# Varying a minibinder against a Vibrionaceae N-acetyltransferase

Our target is an N-acetyltransferase from Vibrionaceae.

Target sequence: MEIEYKVNHPITVNQYITLVNKSALSEHRPTDNEATVKGMLENSNLIVTAWVDDQLVGIARSMTDFHYCCYLSDLAVDESVQSMGIDKYLILVTAESMVDGCKIVLLSDQKEGGYYSKMGFKEQNRAWVLTDISELVLP

Starting binder: GPLEFEAKAEKVKRVVELFKKDYGIYELVLQKIGNRFWVTFPKEYSEEELREFYYYIKERIDQ

The predicted pose of the binder on its target:
Amino acid sequence: MEIEYKVNHPITVNQYITLVNKSALSEHRPTDNEATVKGMLENSNLIVTAWVDDQLVGIARSMTDFHYCCYLSDLAVDESVQSMGIDKYLILVTAESMVDGCKIVLLSDQKEGGYYSKMGFKEQNRAWVLTDISELVLP
Amino acid sequence: GPLEFEAKAEKVKRVVELFKKDYGIYELVLQKIGNRFWVTFPKEYSEEELREFYYYIKERIDQ
């Protein structure tokens, strides 16, 4: 089997939705909202894709400054081609597209900690999330 | 781990097909970006075997 990786190669909203719906990420992304998906694709500046016979089978979608911090928002692989190392090569190509030492940061599900630690990620418990602007405390 | 090479895609494809025939090894995964390639195997091979595979492929892609 041959897997080709591409950096910032255009994909359609439909290609993204199709891939995510065939992956473990399906219930964690707003694939029923095409305007939001379009916004996600248009405003992410580092998207690494994996292809088999011109079919999109993997994505690593990031927002990054290329020098210091990269937020890896999506990592999805088609369930039919899991265990071929695609997730690791998506991350490798993401890292190699940036200046040496740029940190890759992600937020995982509780159950995924073992998966990311096996890839070499170090768990951090310093994340803070504002989920609702109405909770922002103002003077 | 994976065997890494750099060559034009057309040449790598031909050489990998020749490798499969000469060694009888058809179970491999070709990972590629541009002119960079990695060959990975689901089966475990010794370091000596992997070195032999590397030089077989390297010699022929350098021709």

Every structure and binding outcome we discuss comes from prediction, and none has been measured.

## 1. Q31W

With Q31W applied, predicted binding to the target is greatly reduced. Gln31, on the binder's second strand, lies against target Tyr5 and Tyr89 and hydrogen-bonds to Tyr5 and the backbone of Met84. With tryptophan there, no reliable complex emerges. The large ring probably cannot fit while preserving those polar contacts, and we keep the starting design.

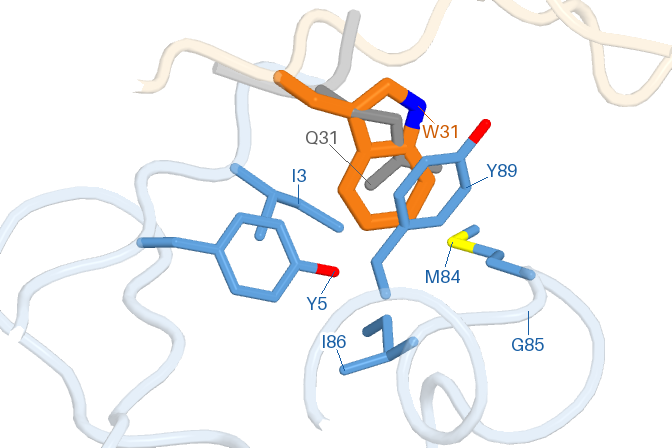
Here is Q31W near target Tyr5, Met84 and Tyr89, with the old side chain gray, the new one orange and target residues blue. Here and below, any dashes link polar atoms that lie close in one sampled model; the text follows the consensus of the predictions, so the two can differ.

## 2. Q31I/I33M

We would expect the Q31I/I33M variant to bind far more weakly than the starting design. Binder Ile33, on the same strand as Gln31, normally rests against target Tyr5 and Val93, but this variant cannot be placed with confidence. Isoleucine cannot make the side-chain hydrogen bonds of Gln31, which is one plausible cause, though methionine may contribute too.

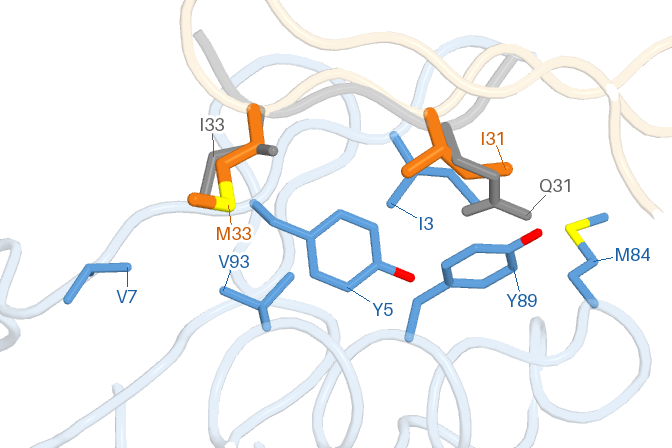
We see Q31I/I33M beside target Tyr5, Met84, Tyr89 and Val93.

## 3. P2A/W38E

P2A/W38E is predicted to leave the binder about equally potent at binding the target. Binder position 2, in a loop, only grazes target Tyr89 with either residue. On the third strand, Trp38 touches target Tyr89 and Leu92, whereas glutamate keeps only Tyr89 and adds a hydrogen bond to it. Binder Ile33 also reaches that tyrosine, and Lys32 moves its salt bridge from target Glu2 to Glu4. The trades seem to cancel, and we keep neither change.

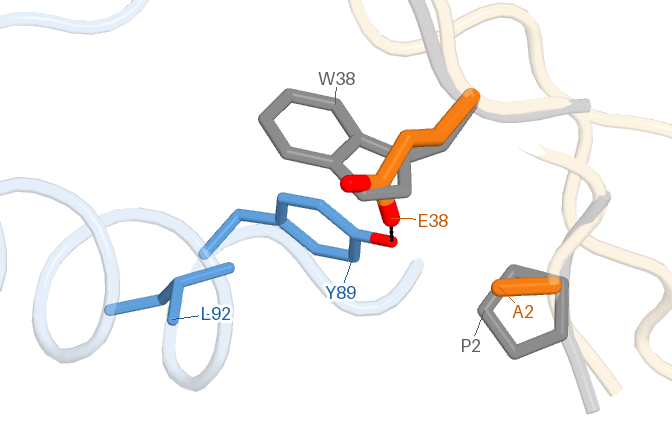
This view shows P2A/W38E with target Tyr89 and Leu92.

## 4. L28W/K32Y

With L28W/K32Y applied, modelled binding falls sharply. Both positions help pair the binder's second strand with the target through backbone hydrogen bonds, Leu28 to target Met1 and Lys32 to target Ile3 and Tyr5. Lys32 also lies against target Glu2 and Glu4, forming a salt bridge with Glu2. Losing that positive charge may hurt, but with two changes and no dependable structure, we cannot assign the blame.

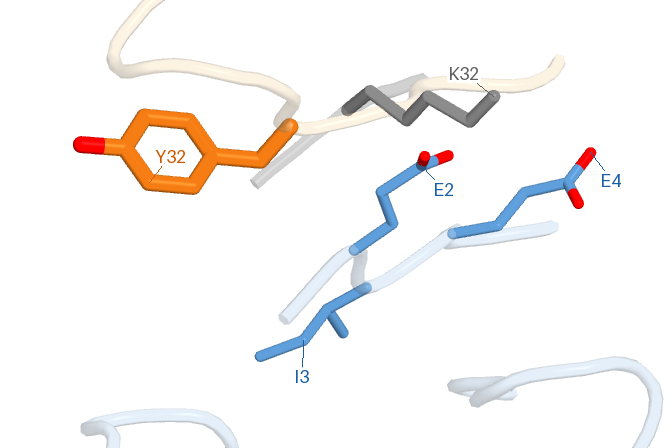
K32Y appears beside target Glu2, Ile3 and Glu4.

## 5. W38M

One would expect the W38M variant to bind about as tightly as the starting design, which we retain. Methionine keeps the contact with target Tyr89 and gives up Leu92, while binder Lys32 again switches from target Glu2 to Glu4. This single change suggests that position 38 does not need a large aromatic ring.

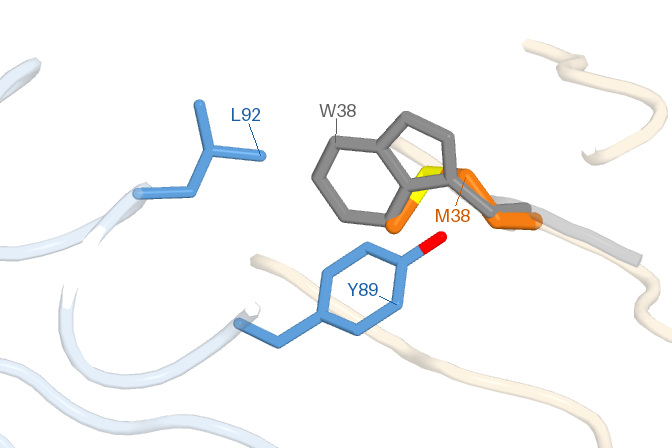
Here we have W38M with target Tyr89 and Leu92.

## 6. Q31F

Q31F is predicted to render the binder far less potent at binding the target. We get no trustworthy bound arrangement to inspect. Phenylalanine is smaller than tryptophan but has no polar group to replace glutamine's hydrogen bonds, so it seems that offering an aromatic ring to target Tyr5 and Tyr89 is not enough.

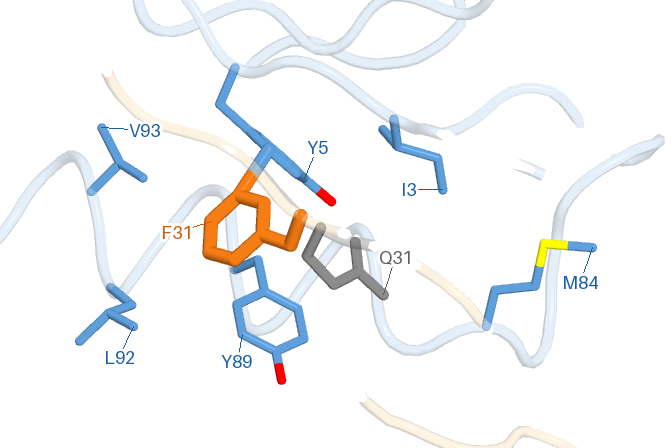
Q31F is drawn among target Ile3, Tyr5, Met84 and Tyr89.

## 7. Q31L/K32N

With Q31L/K32N applied, computed binding is much reduced. Leucine removes the polar group that bonds to target Tyr5 and Met84, and asparagine removes the charge that pairs with target Glu2. Either loss could matter, and the modelled complex is too uncertain to tell us more.

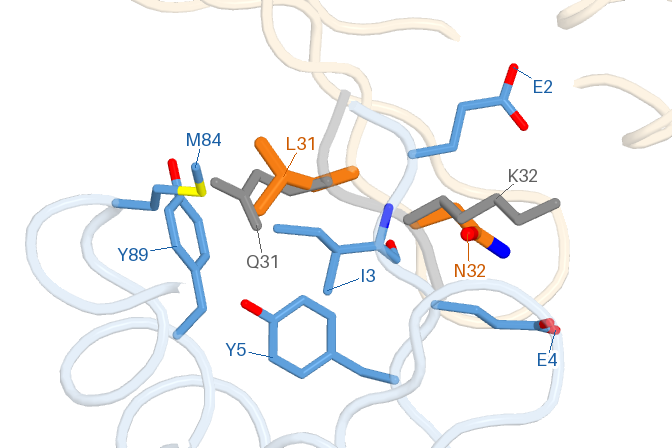
We see Q31L/K32N with target Glu2, Glu4, Tyr5 and Tyr89.

## 8. E59D

We would expect the E59D variant to bind about as tightly as the starting design. Position 59, on the binder's second helix, makes no lasting contact with the target as either residue. Shortening an acidic side chain away from the interface appears to matter little, and we leave the change behind.

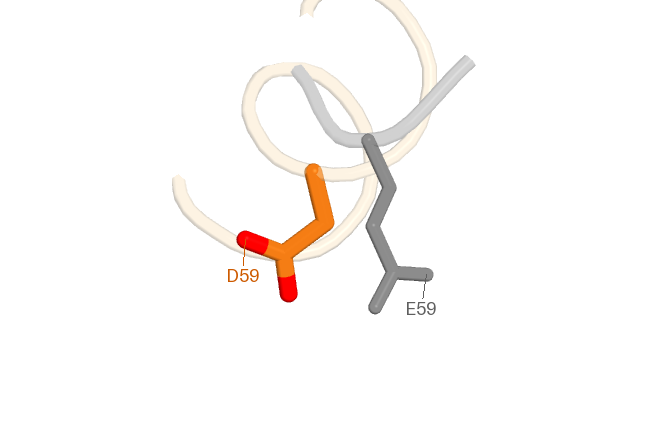
E59D is shown with no target residue close enough to draw.

## 9. Q31H

Q31H is predicted to make the binder far more potent at binding the target, and this becomes the best design so far. Like glutamine, histidine hydrogen-bonds to target Tyr5 and sits against Tyr5 and Tyr89, although the bond to the backbone of target Met84 disappears.

The contacts alone do not explain so large a gain. One reading is that a compact, polar ring preserves the hydrogen bond while presenting a flatter, more rigid surface to the tyrosines. Phenylalanine would lack the polarity, and tryptophan would be too big.

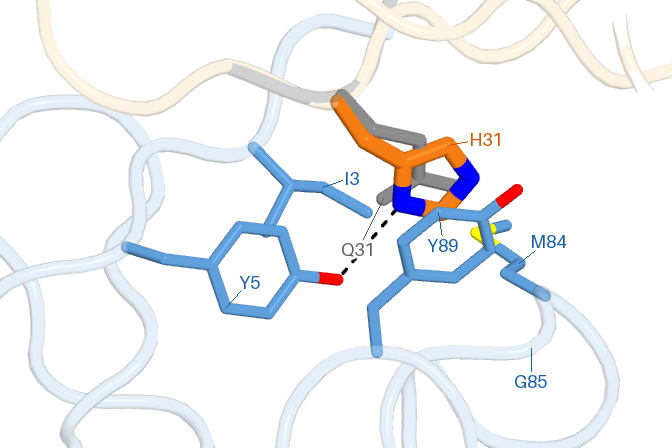
Here is Q31H among target Tyr5, Met84 and Tyr89.

## 10. L28F/D62E

With L28F/D62E added to the His31 design, predicted binding is reduced. Phe28 keeps the backbone hydrogen bond to target Met1, but its binder neighbour Val29 loses contact with target Ile3. Position 62, on the second helix, stays clear of the target. The bulkier ring may disturb the strand, though we have no test of it alone.

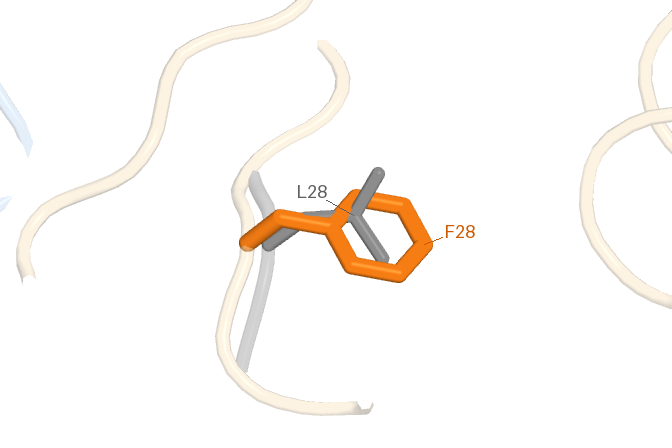
L28F appears without any target residue near enough to draw.

## 11. H31Y/K32I

One would expect the H31Y/K32I variant to bind far more weakly than the best design so far. No convincing complex forms, so we reason from what is removed. Tyrosine may be too long to reproduce the bond from His31 to target Tyr5, and isoleucine offers no charge to target Glu2 or Glu4. We cannot separate the two effects.

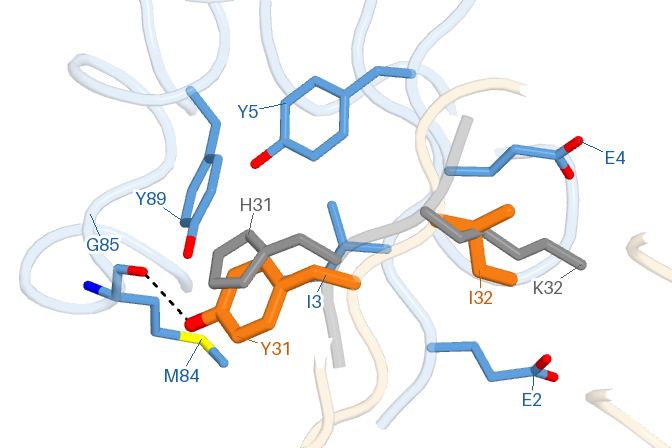
This view shows H31Y/K32I with target Glu2, Glu4, Tyr5 and Tyr89.

## 12. K13R/V15A

K13R/V15A is predicted to render the binder more potent at binding the target, and we carry both changes forward. Both sit on the first helix, where position 15 has no steady target contact. Lys13 hardly reaches target Glu2, whereas arginine forms a salt bridge with it, and binder Lys32 shifts its own bridge to target Glu4. Binder Ile33 also settles against target Val93, while Leu28 loses its backbone bond to target Met1.

Each of the two glutamates now has its own positive partner. That is an attractive explanation, although V15A could contribute indirectly.

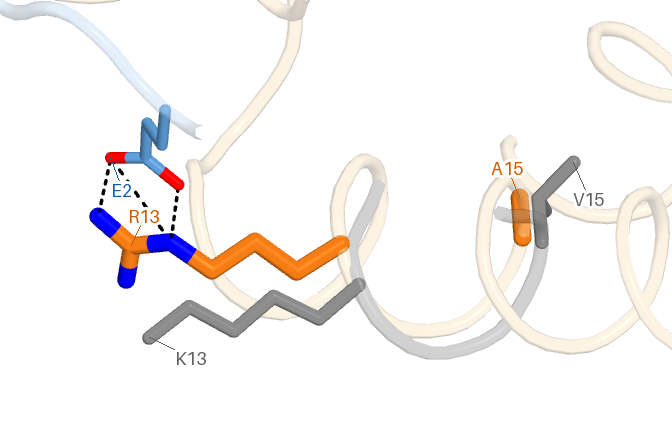
We see K13R/V15A together with target Glu2.

## 13. R13Y/L30R

With R13Y/L30R applied, modelled binding is weakened. Tyr13 touches and hydrogen-bonds to target Glu2, and the salt bridge passes to Arg30 on the second strand, which keeps leucine's backbone bonds to target Met1 and Ile3. Binder His31 gains a bond to the backbone of target Met84, but Val29 loses target Ile3 and Met84. Binder Lys32 leans toward target Glu2 and drops its bridge to Glu4. The losses apparently outweigh the gains.

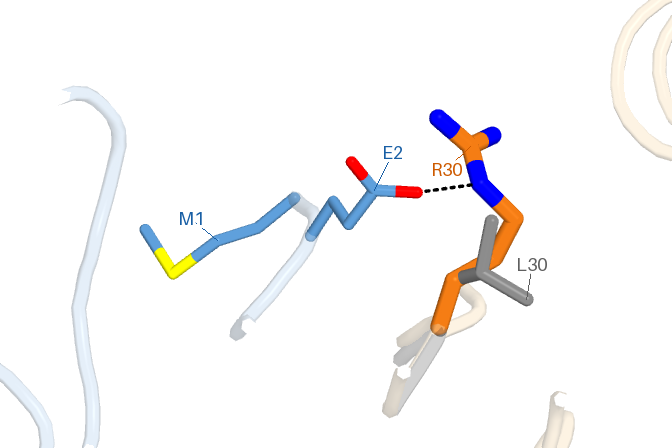
L30R is drawn beside target Met1 and Glu2.

## 14. V29W

We would expect the V29W variant to bind about as tightly as the best design so far. Valine, on the second strand, contacts target Ile3 and Met84, while tryptophan contacts Ser83 and Met84. The larger side chain seems merely to exchange one patch for another, so Val29 stays.

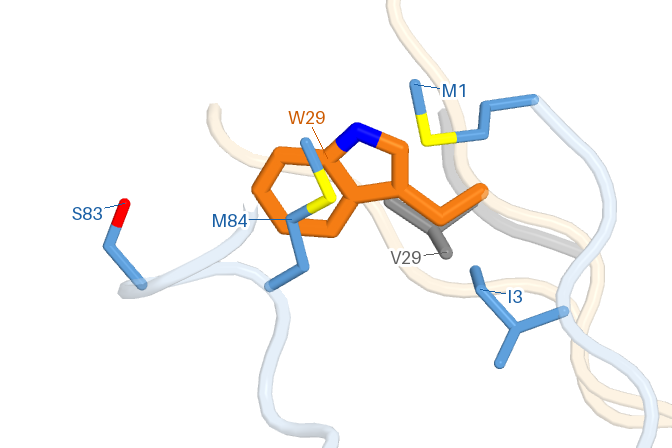
Here is V29W near target Ile3, Ser83 and Met84.

## 15. W38I

W38I is predicted to make the binder more potent at binding the target, and we adopt it. Isoleucine holds on to target Tyr89 and releases Leu92, while binder Lys32 adds packing against target Glu4.

Recall that methionine and glutamate also give up Leu92, with no benefit, so trimming alone is an incomplete explanation. Isoleucine's branched side chain favors strands and may steady this one, though those earlier variants also lack the other changes we now carry.

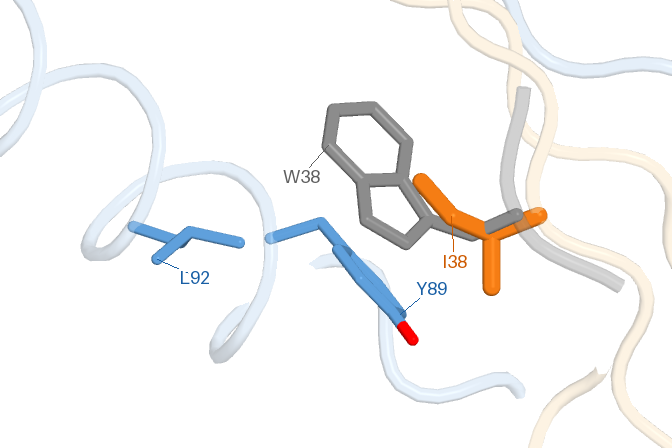
W38I appears alongside target Tyr89 and Leu92.

## 16. I33T

With I33T applied, computed binding drops steeply. Isoleucine nestles against target Tyr5 and Val93, and threonine only brushes them. Both side chains are branched and suit a strand, so the likely problem is putting a smaller, more polar group on a hydrophobic patch.

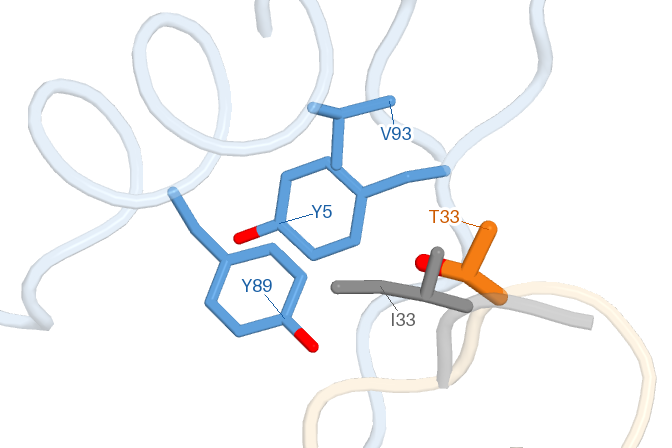
We see I33T with target Tyr5, Tyr89 and Val93.

## 17. D62E

One would expect the D62E variant to bind about as tightly as the best design so far, which stays unchanged. Neither acid at this helix position engages the target consistently. That points toward L28F as the cause of the decline with L28F/D62E, although the surrounding design now differs.

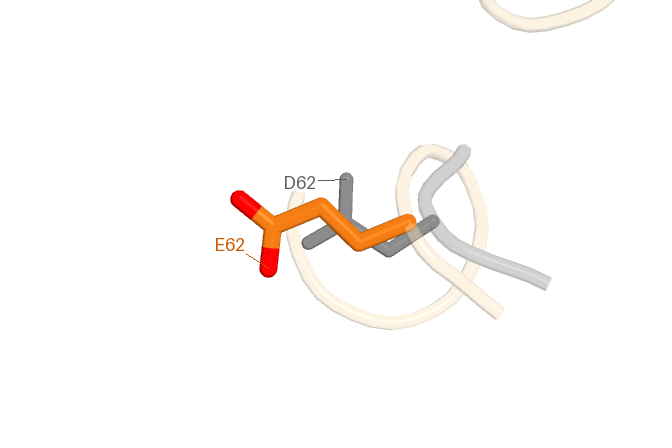
D62E is shown with no target residue within drawing distance.

## 18. R14K/P42F

R14K/P42F is predicted to leave the binder about equally potent at binding the target. Position 14, on the first helix, makes no stable target contact before or after. In a binder loop, Phe42 reaches target Met84, which proline does not. An added contact need not improve the prediction, and we keep neither change.

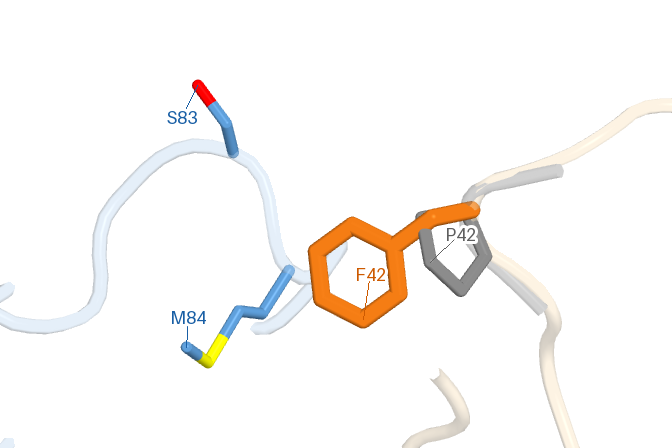
This view shows P42F beside target Ser83 and Met84.

## What this target wants from a binder

The best design overall is variant 15, which carries K13R/V15A/Q31H/W38I and is predicted to bind far more tightly than the start.

Final binder: GPLEFEAKAEKVRRAVELFKKDYGIYELVLHKIGNRFIVTFPKEYSEEELREFYYYIKERIDQ

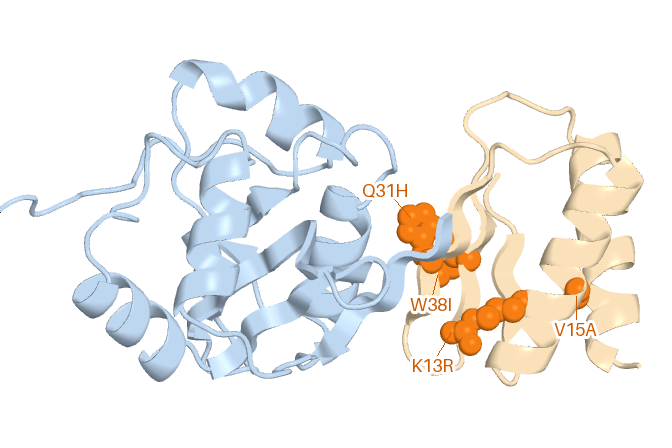
The whole final complex has the target in pale blue, the binder in pale orange and the side chains that differ from the start as orange spheres.

The predictions favor an interface built on strand pairing, with the backbones of binder Leu30 and Lys32 bonded to target Met1, Ile3 and Tyr5. Along that binder strand, position 31 does best with a compact hydrogen-bonding side chain against target Tyr5 and Tyr89, with histidine well ahead of glutamine. Position 33 appears to need a hydrophobic side chain large enough to reach target Tyr5 and Val93.

Around this center, the predictions favor positive partners for the target's acids: binder Arg13 for Glu2, Lys32 for Glu4 and Arg36 for Glu96, though no variant isolates any of these pairs. Modest hydrophobic residues suffice nearby, with binder Val29 on target Ile3 and Met84, and binder Ile38 on target Tyr89.

What should we avoid? The predictions argue against bulky or purely hydrophobic residues at binder position 31 and a small polar one at 33. They also caution against replacing Lys32, since every variant that does so fares far worse, although always alongside another change.